The starting design is a 64-residue minibinder of three helices, modelled against an SprT-like domain-containing protein from Cyanophyceae.

Target sequence: MADPFVRGSDYLNRVRQLALDPSDIELPEDINDRIRICTWIGEHGDAVNAELQSCLDACHQCFGGDRRRPMRILAAPLAERLGVDALCNIHLDPVVIFVDVGRIDPADWLSVVVHEYAHAHLKSPGHGRSFLEVVTHLCLGLGLPPPTVEGTGDAPDDEKLLRHWPHCQSTRDPQRWWRGSP

Starting binder: MSSKGMTKEELIKEIYKLARDFLYKNMPEERAEDWLDEIREYMKKKNVEELQEFLELWEEIAAN

Backbone model:
């Protein structure tokens, strides 16, 4: 059985290769912190990814099999400079969704995955009409409140609202959580 | 193995030996070498107390 540190190191190396930019995956400068993150991932990563896979599968169930795009979903510590809870590399086949589970409570994971699933489904980074339609379809199918983007205000701001949907409060500190300190 | 009374140089040698032996055994050579380069640079910047803690970490890793 490989040591958790080795398993986590292998995992992070693979995730950095799948990211649009390897620097989008957080690697602390302190090597003790890197070892802790690798060890935590080696111990817990499979279980976390199984929970994320359930969210992805739920999104897939909202579409017929002929409309489902092949996708992967992976937990990853995302660089703080990105300011996001998740992101999608739409340039891969299959498309890869990354979720920073160290930033958001599991109760909010499905909503965050819905957002990224819409990008993956459309292979588009945009937050326009098509994105809204996919997110709304998913929310209705999953029993989530859909975004409220009525044309009652400034139309240019609708894209900004969708860009920040879902609004999840950070319930975790990723600097501590990924190192095994809840 | 006790780190008390070890000099910084002795700590660096012992840590490097443990890390090298573990890393080359458990990962591809290129990745092991990348880790070892960073470990070497880290240890240059650390004092004896920090290196004692780092040795304990590597002793635990190597004991698996």
């Amino acid at each position: 059985m490989a040591d958790p540190f080795v398993r986590g190191s292998d995992y992070l190396n693979r995730v950095r290769q799948l990211a649009l930019d390897p620097s989008d995956i957080e690697l602390p400068e302190d090597i003790n912190d890197r070892i802790r993150i690798c060890t935590w991932i080696g111990e817990h990563g499979d279980a976390v990814n199984a929970e994320l896979q359930s969210c992805l599968d739920a999104c897939h169930q909202c579409f017929g099999g002929d409309r489902r795009r092949p996708m992967r979903i992976l937990a990853a510590p995302l660089a703080e400079r990105l300011g996001v809870d998740a992101l999608c590399n739409i340039h891969l086949d299959p498309v890869v969704i990354f979720v920073d589970v160290g930033r958001i409570d599991p109760a909010d994971w499905l909503s965050v995955v819905v957002h990224e699933y819409a990008h993956a489904h459309l292979k588009s980074p945009g937050h326009g009409r098509s994105f809204l339609e996919v997110v709304t379809h998913l929310c209705l199918g999953l029993g989530l409140p859909p975004p409220t983007v009525e044309g009652t205000g400034d139309a240019p701001d609708d894209e900004k609202l969708l860009r920040h949907w879902p609004h999840c409060q950070s319930t975790r500190d990723p600097q501590r959580w990924w190192r095994g300190s809840p | 193995m006790s780190s008390k009374g070890m000099t910084k140089e002795e700590l660096i040698k012992e840590i490097y030996k443990l890390a090298r032996d573990f890393l080359y055994k458990n990962m591809p050579e290129e990745r092991a070498e990348d880790w070892l380069d960073e470990i070497r640079e880290y240890m240059k910047k650390k004092n004896v107390e920090e290196l004692q803690e780092f040795l304990e970490l590597w002793e635990e890793i190597a004991a698996n």

The binder lies across two helical stretches of the target. Its first helix covers the target's Phe5 and Val6, while its second and third gather around the target's Ile31 and Ile35, with polar contacts at the edges. Nothing here comes from the lab: every structure and every effect is a computed prediction. Each variant is compared with the parent sequence, the best design up to that point.

We begin with Phe22 to Tyr, Arg31 to Met, Trp35 to Phe and Glu38 to Asp. Phe22 rests on the target's Asp3, Phe5 and Val6, and Arg31 bonds to its Ser9 and Asp10. Trp35 lies against the target's Phe5, Ile31, Arg34 and Cys38 and hydrogen-bonds to Ser9, while Glu38 forms a salt bridge with that same Arg34. Predicted binding is reduced, and no reliable pose emerges. Phenylalanine is smaller than tryptophan and cannot donate its hydrogen bond, which may matter, but any of these substitutions could contribute.

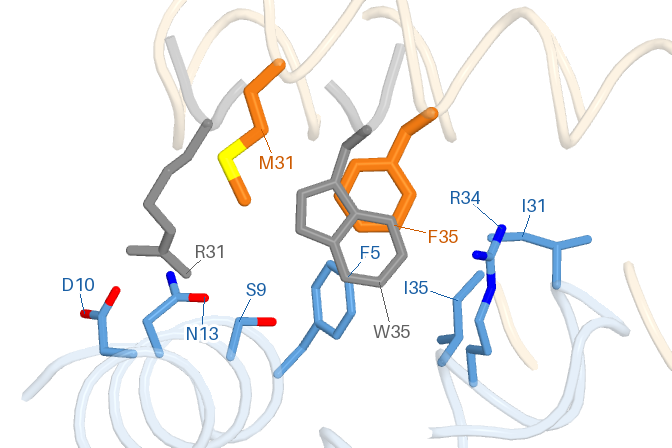
Trp35 to Phe and Arg31 to Met near the target's Phe5, Ser9, Asp10 and Arg34, with old side chains gray, new ones orange and target residues blue. In every panel, a dashed line is a polar contact in that particular model; the text goes by what most predictions agree on, which may be fewer bonds.

Now take Arg31 to Ala with Ala62 to Val. Arg31 has a hydrogen bond to the target's Ser9 and a salt bridge to its Asp10; Ala62 has no lasting contact. Predicted binding is essentially unchanged, and the parent sequence stays. Neither new residue holds on to the target, so the arginine's bonds look dispensable, perhaps because water competes well for exposed polar groups.

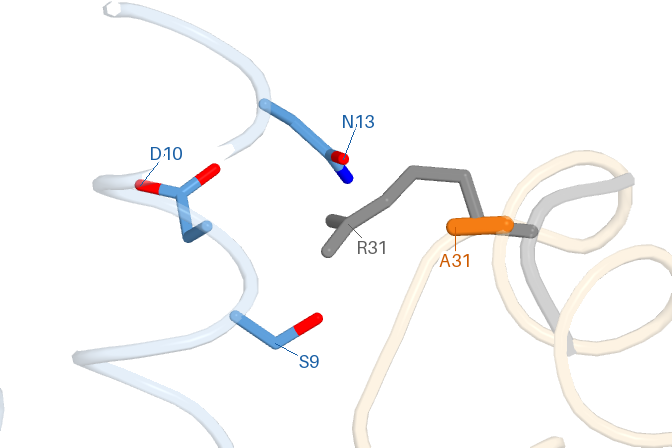
Arg31 to Ala beside the target's Ser9, Asp10 and Asn13.

The next variant combines Phe22 to Tyr, Asn26 to Gln, Glu38 to Leu and Tyr42 to Trp. Besides the Phe22 packing and Glu38 salt bridge, this involves Asn26, which touches the target's Val6, and Tyr42, which meets its Ile31 and hydrogen-bonds to its Asn32. The result is a poorer predicted binder with an uncertain placement. Leucine cannot pair with the target's Arg34, though that is only one possible cause.

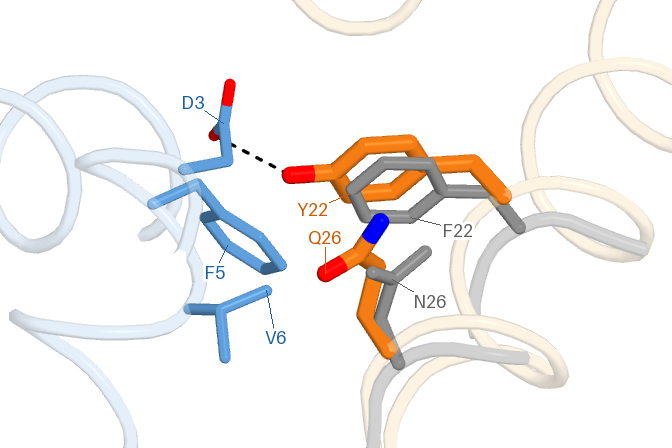
Phe22 to Tyr and Asn26 to Gln beside the target's Asp3, Phe5 and Val6.

Consider Trp35 to Ser with Glu38 to Met, in the second helix, where both original residues contact the target's Arg34 and the tryptophan also spans its Phe5 and Ile31. Predicted binding is sharply reduced, leaving no dependable pose. Serine probably leaves a hollow where the ring joined the two target stretches, and methionine has no charge for the salt bridge.

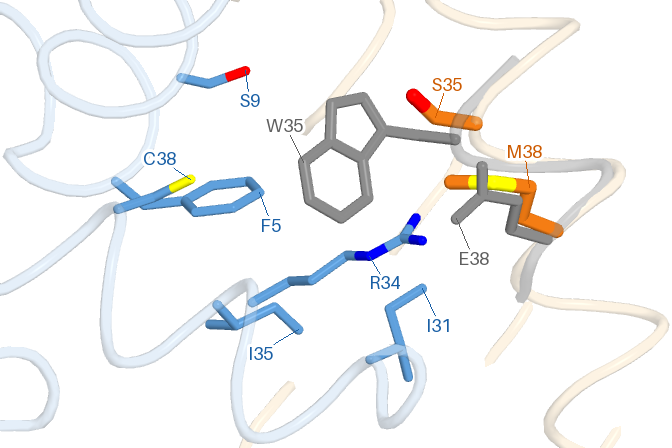
Trp35 to Ser and Glu38 to Met, laid onto the parent's pose near the target's Phe5, Ile31 and Arg34.

Another pair is Asn26 to Leu, at the contact with the target's Val6, and Trp35 to Phe, at the contact with its Phe5, Ser9 and Ile31. This is a poorer predicted binder, and its position is unresolved. Both variants with Phe35 have fallen back, suggesting that a smaller aromatic ring may not suffice, although neither tests it alone.

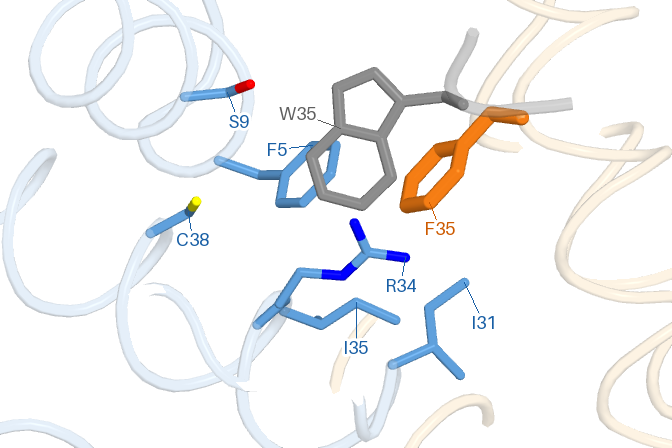
Trp35 to Phe among the target's Phe5, Ser9, Ile31 and Arg34.

Next come Trp35 to Ser and Tyr42 to Met. Both original rings lean on the target's Ile31, and they hydrogen-bond to its Ser9 and Asn32, respectively. Predicted binding is greatly reduced, with no convincing arrangement of the chains. The Ser35 variants fare worse than the Phe35 variants, which fits a need for bulk here, though the accompanying substitutions differ.

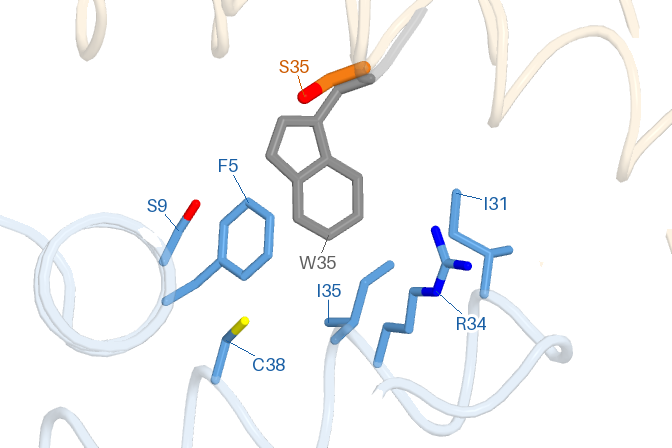
Trp35 to Ser, laid onto the parent's pose near the target's Phe5, Ile31 and Arg34.

We turn to Leu23 to Met, Glu38 to Leu, Ile39 to Leu and Phe54 to Ser. Leu23 touches the target's Phe5, Glu38 its Arg34 and Ile39 its Ile31, while Phe54 covers its Ile31, Asn32 and Ile35. Predicted binding is reduced, and the model cannot place the binder with confidence. Trading a broad hydrophobic ring for serine is a plausible cause, as is losing the salt bridge.

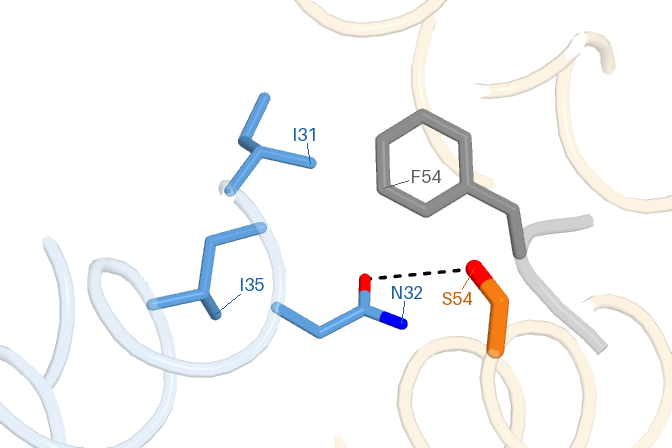
Phe54 to Ser facing the target's Ile31, Asn32 and Ile35.

Then we have Phe22 to Trp, Asn26 to Arg, Glu38 to Ile and Ile39 to Phe. The first two original residues meet at the target's Val6; the others contact its Arg34 and Ile31. The variant is a poorer predicted binder, without a trustworthy pose. Larger side chains may crowd the interface, and the charge facing the target's Arg34 is gone again.

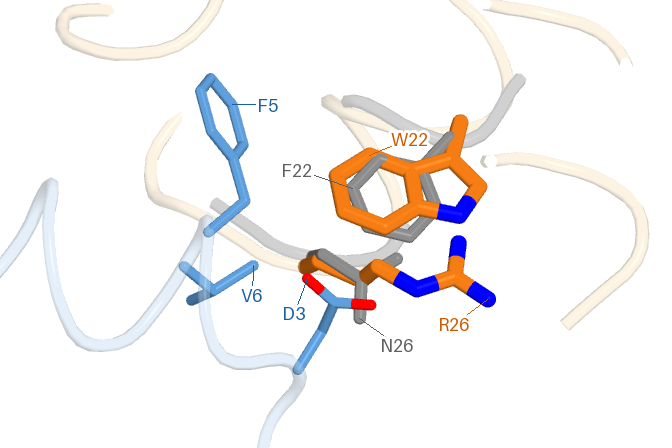
Phe22 to Trp and Asn26 to Arg beside the target's Asp3, Phe5 and Val6.

The following variant brings together Asn26 to Leu, Tyr42 to Trp and Phe54 to Leu. Asn26 sits on the target's Val6, and both rings contact its Ile31 and Asn32. Predicted binding is much reduced, and the binder finds no settled position. Changing both rings may disturb their joint fit, but the individual effects cannot be separated.

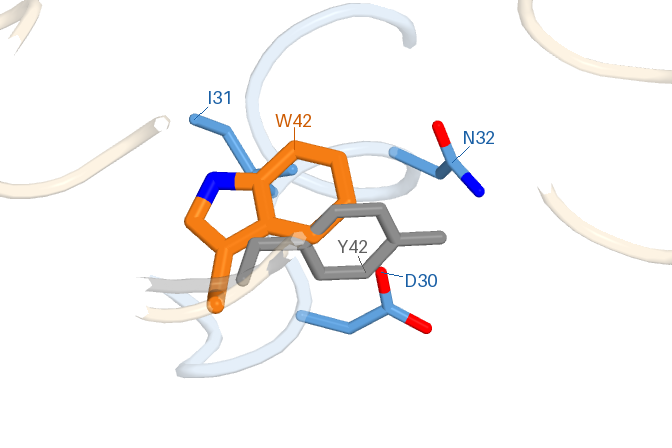
Tyr42 to Trp, laid onto the parent's pose beside the target's Asp30, Ile31 and Asn32.

Now consider two loop positions, Met27 to Phe and Asn64 to Ser. Met27 only grazes the target's Ser9, and Asn64 hydrogen-bonds to its Asp3. Predicted binding is improved, and both substitutions enter the parent sequence. Phe27 lies against the target's Phe5, Val6 and Ser9, while Ser64 keeps the bond to Asp3. The ring's added cover over a hydrophobic patch is the likelier explanation, although it is not tested separately.

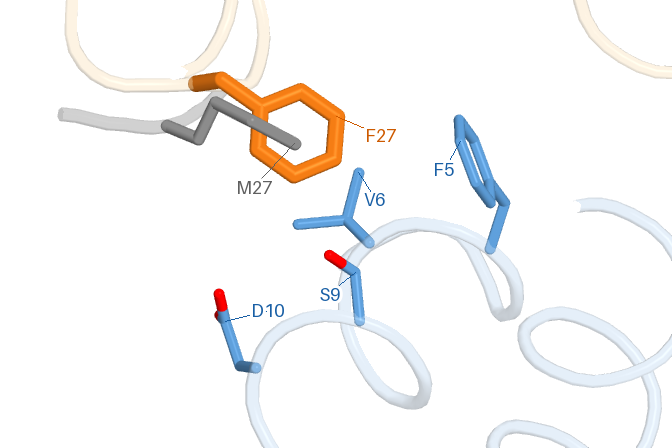
Met27 to Phe beside the target's Phe5, Val6, Ser9 and Asp10.

Next is Tyr42 to Trp by itself. In the current parent, the tyrosine rests against the target's Ile31 and Asn32. This variant is a better predicted binder and becomes the parent sequence. Trp42 keeps those contacts and reaches the target's Asp30, with both packing and a hydrogen bond. Elsewhere, the binder's Lys46 gains a salt bridge to that Asp30, and Leu57 meets the target's Arg36. The larger ring and its NH donor seem to suit this partly polar edge. Trp42 also appeared in two poorer variants, so a useful substitution can be hidden by its companions or its background.

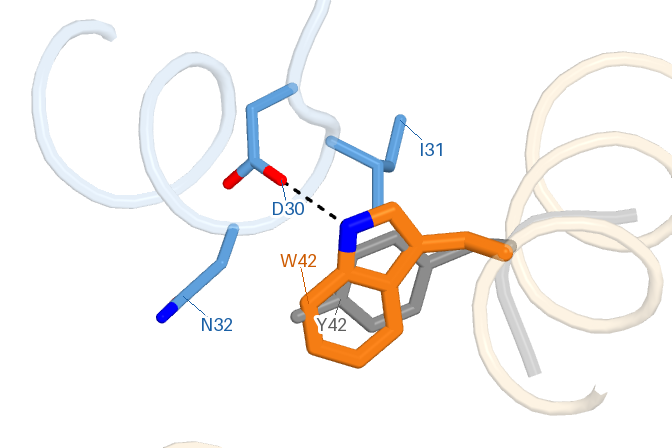
Tyr42 to Trp against the target's Asp30, Ile31 and Asn32.

We move to Lys8 to Arg, Phe22 to Asn and Glu53 to Asp. Lys8 has no steady contact, Phe22 lies on the target's Asp3, Phe5 and Val6, and Glu53 just brushes its Arg36. Predicted binding is improved, and all three are carried forward. Asn22 hydrogen-bonds to the target's Asp3, Asp53 makes a backbone hydrogen bond with its Arg36, and Arg8 stays clear. The binder's Ile61 now touches the target's Asp3 and Phe5, and Ile39 its Ile35, while the Phe27 contact with Ser9 and the Ser64 bond to Asp3 disappear. A small polar residue may suit the target's aspartate and let neighbors settle closer, but the gain belongs to the set.

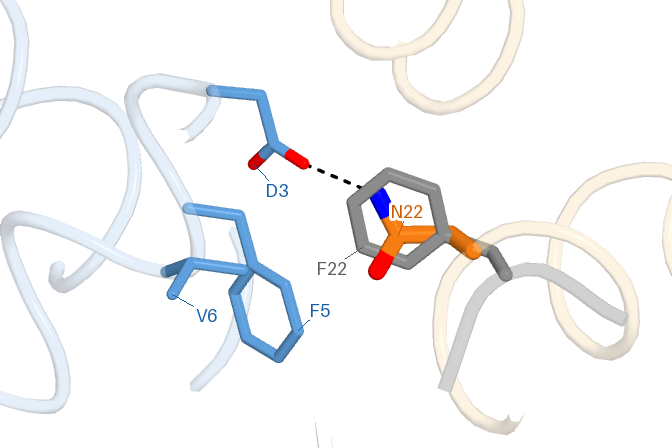
Phe22 to Asn beside the target's Asp3, Phe5 and Val6.

Another variant has Arg40 to Val, Lys44 to Ala, Gln52 to Arg and Glu59 to Gln, all at positions without a stable target contact. It is a better predicted binder, so all four join the parent sequence. The new residues make no lasting contact either. Phe27 regains the target's Ser9, and Trp42 loses its packing against the target's Asp30 while keeping the hydrogen bond. These small shifts do not explain the gain.

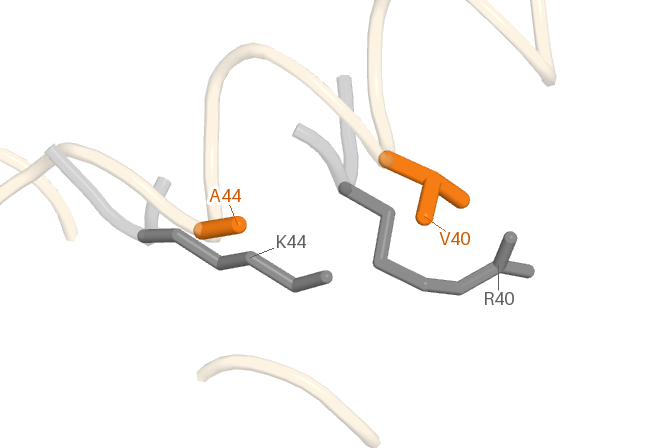
Arg40 to Val and Lys44 to Ala, with no target residue close enough to draw.

Lys4 to Glu reverses a charge in the binder's opening loop, where the lysine does not engage the target. Predicted binding is about the same, and the substitution is not kept. The glutamate is equally uninvolved, which probably explains the tolerance.

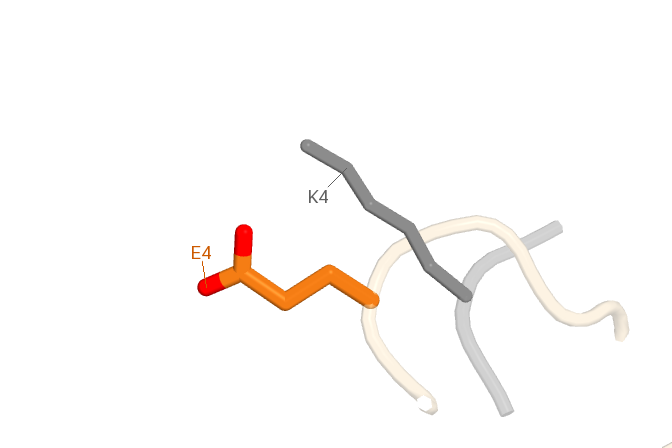
Lys4 to Glu, with no target residue near enough to show.

Now take Trp42 to Thr with Trp58 to Leu. Trp42 bonds to the target's Asp30 and rests on its Ile31 and Asn32; Trp58 by now spans its Phe5 and Ile35. The outcome is a far poorer predicted binder, with no reliable pose. Two smaller side chains presumably leave much of this surface uncovered, though we cannot say which loss costs more.

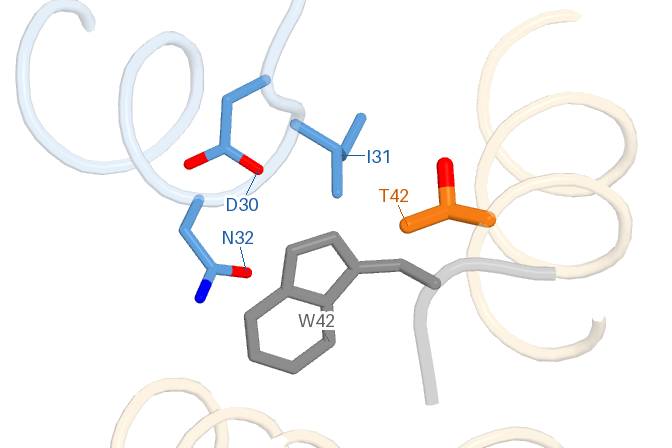
Trp42 to Thr beside the target's Asp30, Ile31 and Asn32.

Asp37 to Ser changes a second-helix residue that has no steady partner on the target. Predicted binding is effectively unchanged, and the parent keeps its aspartate. Serine finds no partner either, so this charge seems to matter little.

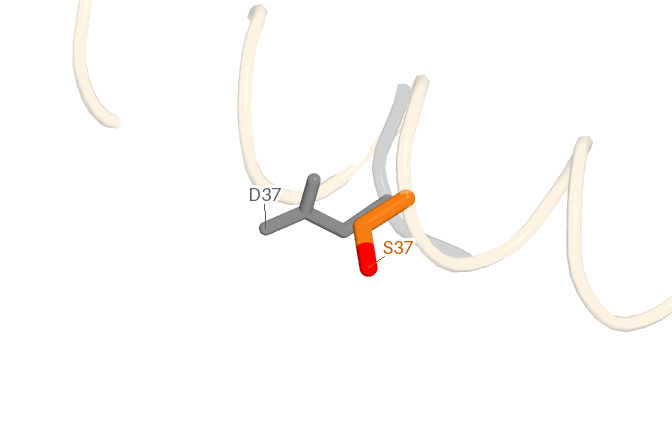
Asp37 to Ser, with no target residue within drawing range.

We come to Asn22 to Gln, Asp53 to Asn, Phe54 to Asp and Leu57 to Phe. Asn22 bonds to the target's Asp3, and Asp53 now only skims its Arg36. Phe54 and Leu57 share the target's Ile35, and touch its Asn32 and Arg36, respectively. Predicted binding is severely reduced, and the placement becomes uncertain. Putting a charge against the target's isoleucine is a likely cost, and the larger Phe57 may add crowding.

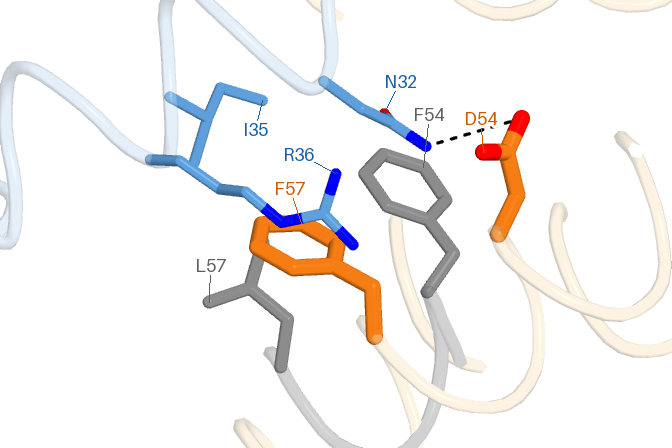
Leu57 to Phe and Phe54 to Asp near the target's Asn32, Ile35 and Arg36.

The best design overall is therefore the parent sequence formed when Val40, Ala44, Arg52 and Gln59 joined Phe27, Ser64, Trp42, Arg8, Asn22 and Asp53. It is a far better predicted binder than the starting design, with a confidently modelled interface.

Final binder: MSSKGMTREELIKEIYKLARDNLYKNFPEERAEDWLDEIVEWMAKKNVEELRDFLELWQEIAAS

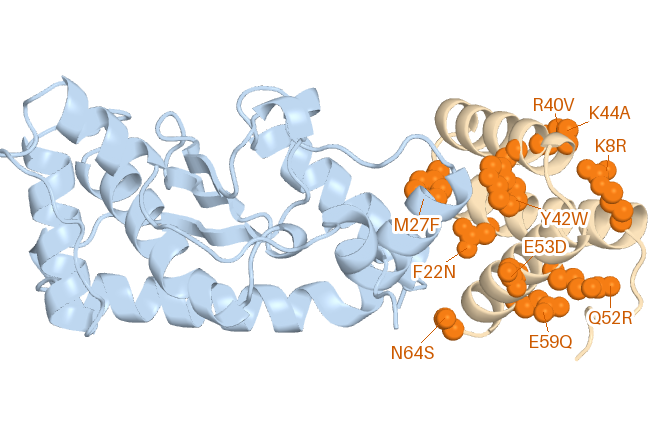
The final complex, with the target pale blue, the binder pale orange and side chains that differ from the start as orange spheres.

So what does this target want? The predictions favor broad hydrophobic cover over its Phe5, Val6, Ile31 and Ile35. The binder's Trp35 and Trp58 bridge the two target stretches. Phe27, Leu23 and Ile61 add cover on the target's Phe5, and Ile39, Phe54 and Leu57 surround its Ile35. At the edges, the predictions favor tryptophan at binder position 42, reaching the target's Asp30, the only gain traced to a single substitution. They are also consistent with a small polar residue at 22 facing the target's Asp3, and glutamate at 38 facing its Arg34.

They argue against shrinking the rings at binder positions 35, 42, 54 and 58, placing a charge at 54, or giving up Glu38, although those warnings all come from combined substitutions. The binder's Arg31 and its charges at 4 and 37 appear to matter little to predicted binding.